# Designing a minibinder against a Bdellovibrio DUF1398 domain-containing protein

Target: MESQKQQETDFISPTGALSFSEFIASLEQTLVDYCRVDLLEGRLIFVADDGEVYSDTLDIKSDIAEKFDDGGVRQAILDNQLDRLSFKDFVSALMSSGVVSYTIHLSGNKVIYFGKNGDCCYENLKLKPGGARRPALGTSAVQ

Starting binder: PSEAVRRRRRRLRRRLFKLLRILYLFMPSGDDRFQPDEDGEEISAEEAIEEFRRVLEEFEEALAQ

Predicted complex (target, then binder):
Amino acid sequence: MESQKQQETDFISPTGALSFSEFIASLEQTLVDYCRVDLLEGRLIFVADDGEVYSDTLDIKSDIAEKFDDGGVRQAILDNQLDRLSFKDFVSALMSSGVVSYTIHLSGNKVIYFGKNGDCCYENLKLKPGGARRPALGTSAVQ
Amino acid sequence: PSEAVRRRRRRLRRRLFKLLRILYLFMPSGDDRFQPDEDGEEISAEEAIEEFRRVLEEFEEALAQ
């Protein structure tokens, strides 16, 4: 990086350009139904509310632990919800805890994390505190 | 909506997804530059966020149609 932009300011962002919370908010704004992160095959998949699928690569080359460590997964989830982790650090923690994939279900306000043998845990998303209280508001708001 | 409006929505959303992938997965700090395509120009996180907001506005306008 050849930045002339005050690199000497000592500011370091722990999350990078977008935090997990900002990423989730952006998925909501683009009307994503769910997003799957496949750590075993290295794919990112967005499925939109109209059924359109966008798929692209993740450039992640890390080993996934054989054992699903539920405590490790829950700790990574907490740190990520608090915007303390970059994507790289989050998935590294998940992979070290045996996660092979996870799915962000925006309509269900859940993220489900899977291990190789079907072990799983989930988190509740708390990203629609008031903006989605009327599902009939969307397209009818301009009628 | 018309099929033309649906195509425009899909085109805009695909651009938004490309930007989200870059911003969330590949830009660890706001000042880093990234080359989103093999043959494309480098872009900063600030430039990518600004483009995301611009395209998002167009997408929201297309939803209202």

Every structure here, and every gain, loss or tie, is estimated by computation rather than measured.

## The middle of the first helix

Q: Binder L20 rests on target F23, S26 and L27, while binder R21 touches target L44, salt-bridges to D56 and hydrogen-bonds to T57. What does L20F/R21Q do?

A: Computed binding goes down, and the binder shifts. F20 additionally reaches target L18 and F46, but Q21 keeps only a hydrogen bond to D56. Either the added bulk or the lost charge could be responsible.

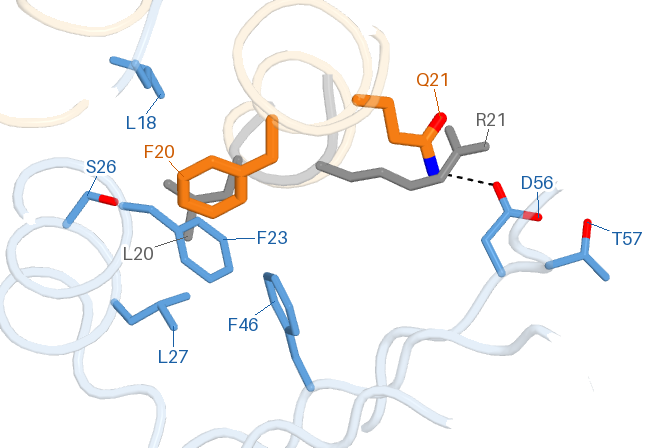
L20F/R21Q near target F23, L27, F46 and D56, with old side chains gray, new ones orange and target residues blue. These views use one predicted model apiece and draw its polar contacts as dashes; the description keeps to bonds found in a majority of the models.

## The binder's loop

Q: Binder D39 has no steady contact with the target. Does D39G matter?

A: The variant ranks level with the incumbent, the best design so far, and is not kept. G39 makes no lasting contact either.

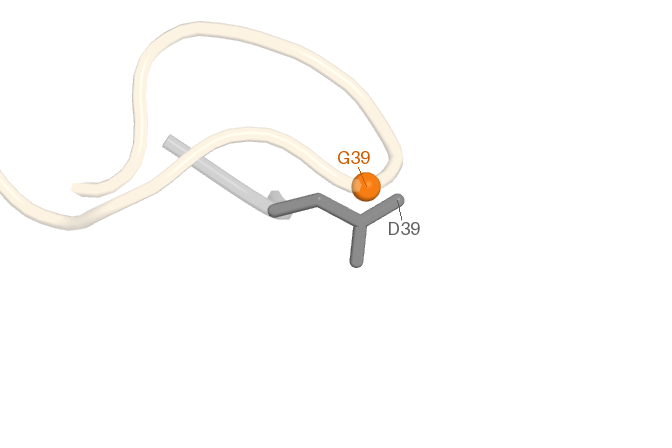
D39G, with no target residue close enough to draw.

Q: And D32F, at another loop position without steady target contact?

A: Another tie, so the incumbent stays. The new ring finds no steady partner, which probably explains the lack of benefit.

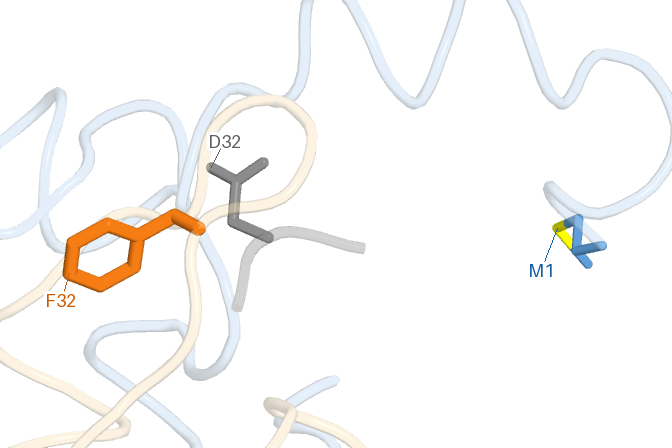
D32F, with target M1.

## Around target T30 and Y54, and along the helices

Q: Binder F17 lies against target V32, F46 and Y54; binder E57, in the second helix, has no steady contact. How does F17L/E57G fare?

A: It scores above the starting design and becomes the incumbent. L17 keeps those partners and adds target T30, while binder R13 gains target Y54 and loses D49. Leucine may fit this hydrophobic patch better than a rigid ring, though G57, which makes no steady contact, could contribute indirectly.

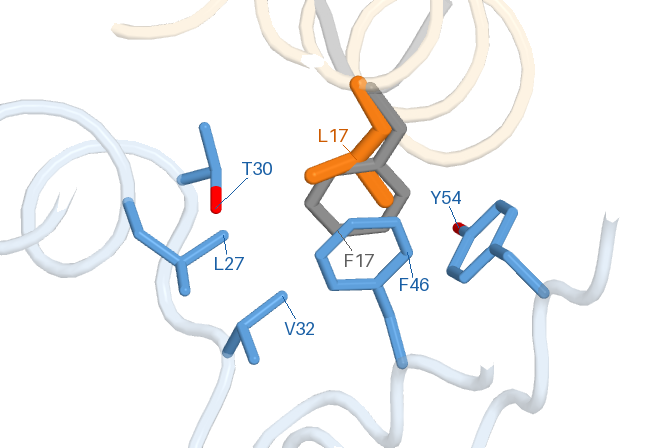
F17L among target T30, V32, F46 and Y54.

Q: Binder R13 hydrogen-bonds to the target's T30 backbone and Y54, touches A48 and salt-bridges to D50. Binder L17 fills the neighboring patch. What follows from R13I/L17V?

A: Computed binding falls steeply, and the binder can no longer be placed reliably. Isoleucine cannot make arginine's side-chain hydrogen bonds, valine is shorter than leucine, and both are β-branched, which helices disfavor. Any of these could matter.

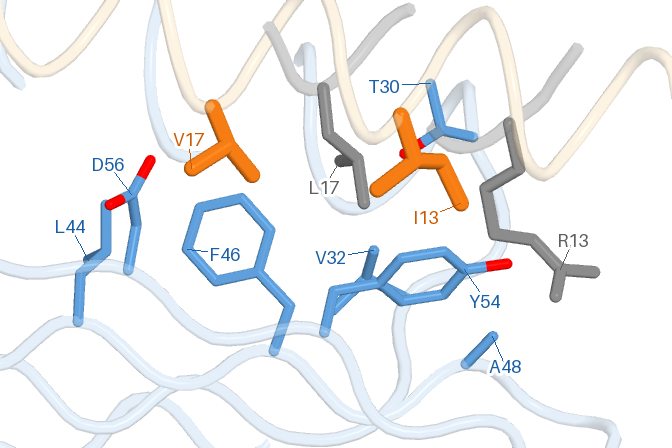
R13I/L17V, with target T30, V32, F46, A48 and Y54.

Q: Binder R53, in the second helix, hydrogen-bonds to the backbone of target L137. What about R53N?

A: The ranking holds steady, and R53 stays. Asparagine bonds to the same backbone, apparently an adequate substitute.

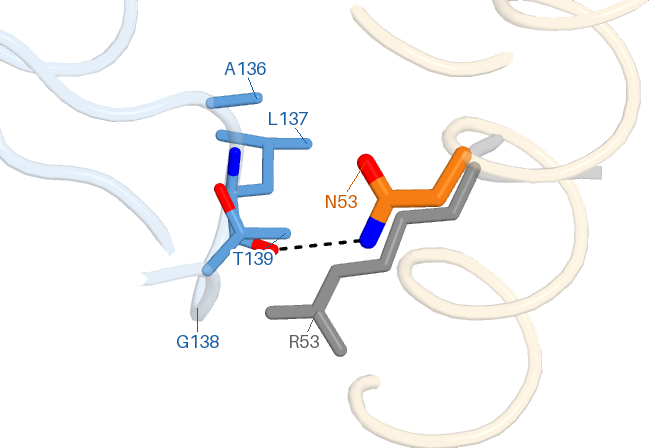
R53N beside target A136, L137 and G138.

Q: Binder R14 touches target Y54, and binder M27 makes a backbone hydrogen bond with target A17. Where does R14H/M27W land?

A: It is about even with the incumbent, which is retained. H14 still touches Y54, while W27 trades the hydrogen bond for packing against target A17 and S86, perhaps an equal exchange.

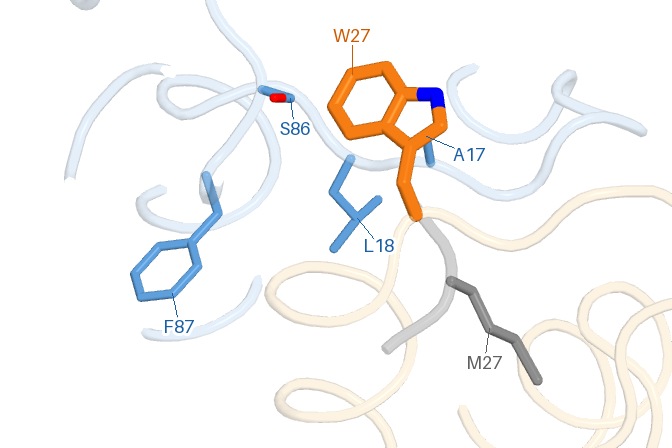
M27W near target A17, L18, S86 and F87.

Q: Binder L17 meets target T30, V32, F46 and Y54, and binder L25 meets target L58 and F87. What happens with L17Y/L25K?

A: The modelled interface deteriorates sharply, and the binder moves. Y17 keeps leucine's partners and hydrogen-bonds to the T30 backbone, a bond binder R13 loses. K25 retains only F87. Crowding at 17 and a charge beside hydrophobic residues at 25 are both plausible causes.

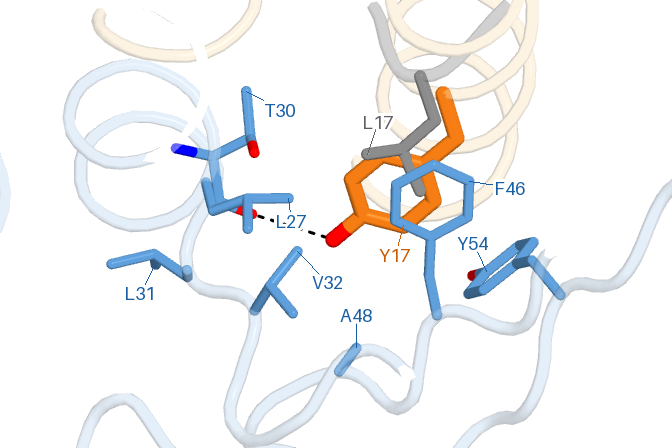
L17Y among target T30, V32, F46 and Y54.

Q: L17F/E38P returns phenylalanine to the same patch and replaces a binder loop residue without steady contacts. What is the result?

A: The variant ranks lower. F17 misses target T30, and binder R13 leaves target Y54, reversing changes seen when leucine arrived. This supports a preference for leucine, although proline could also affect the loop.

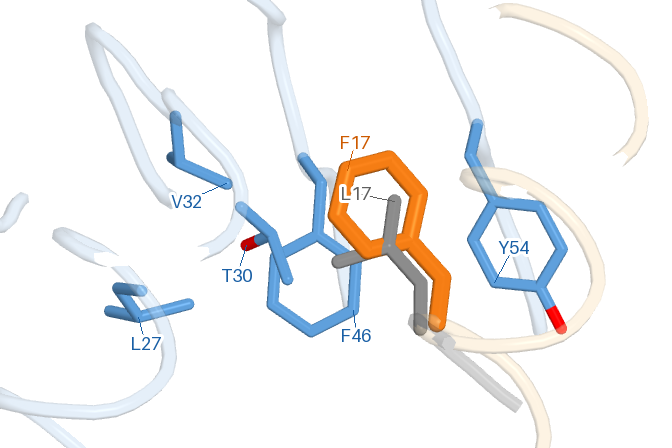
L17F among target T30, V32, F46 and Y54.

Q: Binder R13 engages target T30, A48, D50 and Y54. What does R13N do alone?

A: Computed binding goes down. N13 gives up all those partners, instead touching target L31 and bonding to its backbone, while binder L63 loses L31. Asparagine is probably too short to cover arginine's site.

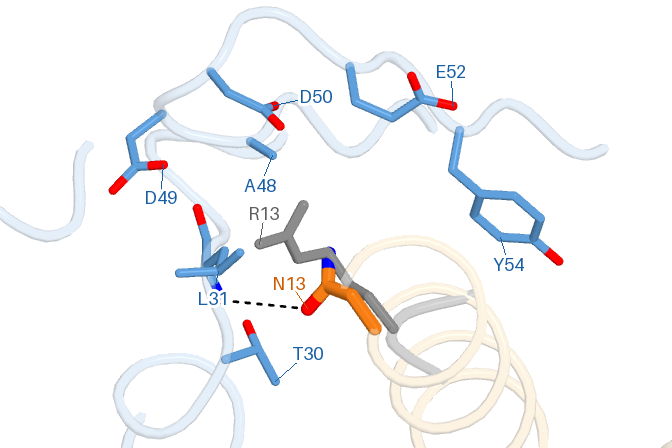
R13N near target T30, L31, D50 and Y54.

Q: What about R13H/S29A, which puts histidine at that site and changes a binder serine that only grazes target S13 and G16?

A: It scores on a par with the incumbent and is not adopted. In a shifted pose, H13 keeps the T30 backbone bond and packing on Y54, while A29 has no steady contact. The D50 salt bridge is gone, suggesting that charge at 13 is not indispensable.

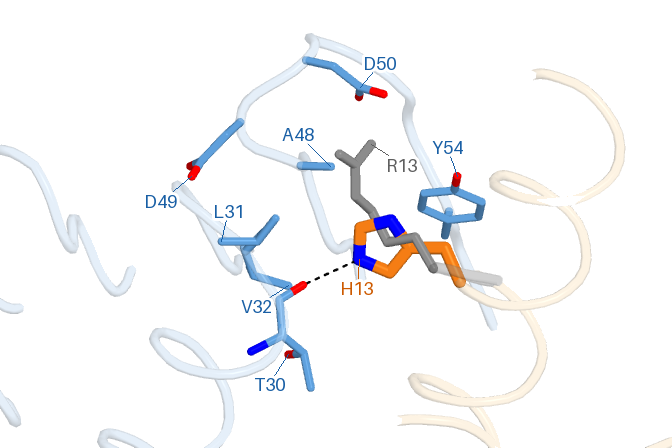
R13H near target T30, D50 and Y54.

## From target F87 and V91 to the acidic loop

Q: Binder P28, late in the first helix, just brushes target G16 and A17. How does P28L compare?

A: The modelled interface improves, and this variant becomes the incumbent. The binder repositions, with L28 against target F87 and V91, and binder R13 leaves target Y54 while adding salt bridges to D49 and E52. Leucine likely helps by covering hydrophobic surface, and removing proline may also steady the helix.

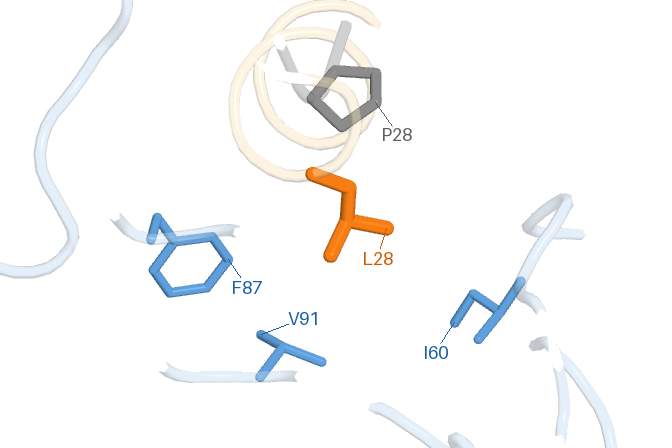
P28L near target I60, F87 and V91, with the old binder laid onto the new pose.

Q: Binder R13 now pairs with target D49, D50 and E52 while holding T30 and A48; binder A45 only skims target G16. What comes of R13N/A45Q?

A: It scores below the incumbent. Q45 hydrogen-bonds to the backbone of target T15 and G16 and touches A17, but N13 again swaps arginine's partners for L31. The new bonds seemingly cannot offset that loss.

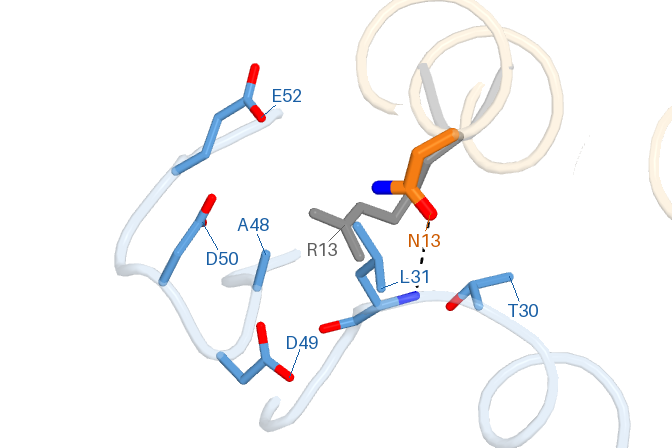
R13N near target L31, D49, D50 and E52.

Q: Binder R13 has those same partners, and binder R53 now has no steady contact. What about R13N/R53N?

A: This variant also ranks lower. N53 bonds to the backbone of target F11 and I12, and N13 again settles on L31. Since R13N alone was costly earlier and R53N neutral, position 13 is the likelier cause.

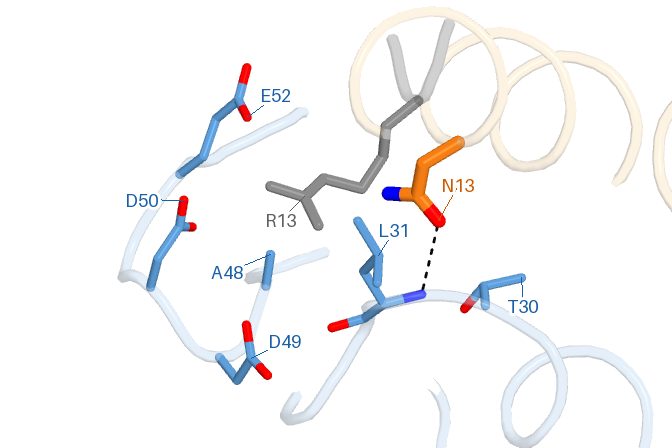
R13N beside target T30, L31, A48 and the acidic D49, D50 and E52.

Q: Binder L28 covers target F87 and V91, and binder F59 covers target T30 and L31. How does L28K/F59M do?

A: Predicted binding drops, and the pose changes. K28 has no steady contact, and M59 keeps only T30. Lysine probably suits the hydrophobic patch poorly, especially near positively charged target K88, but losing the ring at 59 may share the blame.

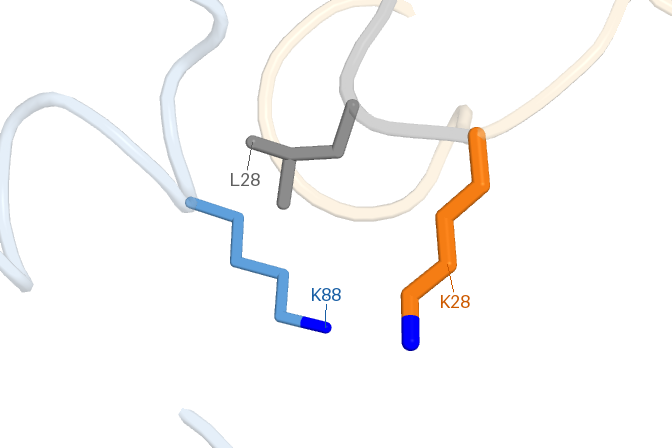
L28K near target K88, with the old binder laid onto the new pose.

## The second helix

Q: Binder E50 has no steady target contact. What does E50A change?

A: Computed binding is essentially unchanged, and the incumbent stands. A50 likewise stays clear of the target.

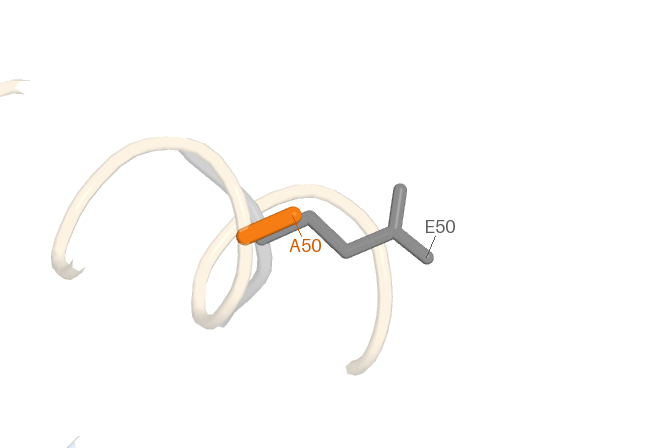
E50A, with no target residue near enough to draw.

## What the target wants

The best design carries F17L/P28L/E57G and ranks above the start, with a confidently predicted interface.

Final binder: PSEAVRRRRRRLRRRLLKLLRILYLFMLSGDDRFQPDEDGEEISAEEAIEEFRRVLGEFEEALAQ

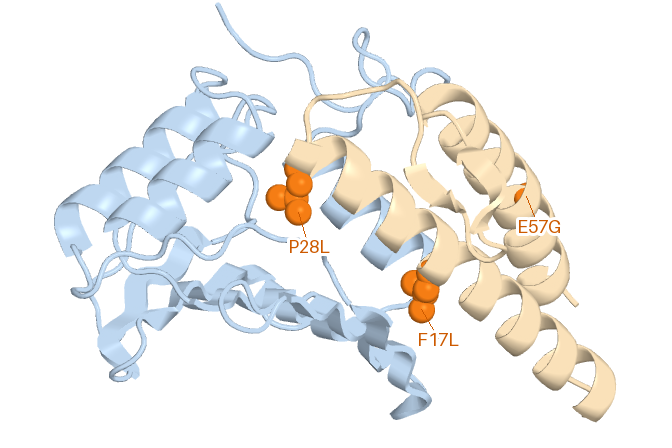
The final complex, with the target pale blue, the binder pale orange and side chains that differ from the start as orange spheres.

The predictions favor a hydrophobic face on the binder's first helix. The clearest gain is leucine at 28, against target F87 and V91. Leucine also appears preferred at 17, against target V32, F46 and Y54, although it was never changed alone. At 13, the predictions favor arginine, which reaches the target's T30 backbone and acidic D49, D50 and E52; histidine was tolerated in a paired mutation.

The rest of the modelled interface includes binder L20 on target F23 and L27, R21 paired with target D56, and L25 on target L58. Binder Y24 and M27 meet target F23 and F87, while F52, L56 and F59 line the target's S26 to L31 stretch. Their individual contributions were not isolated.

The predictions argue against asparagine at 13 and, less directly, against aromatic rings at 17, lysine at 25 or 28, and the pairs R13I/L17V and L20F/R21Q. Single mutations at binder positions 32, 39, 50 and 53 made little computed difference.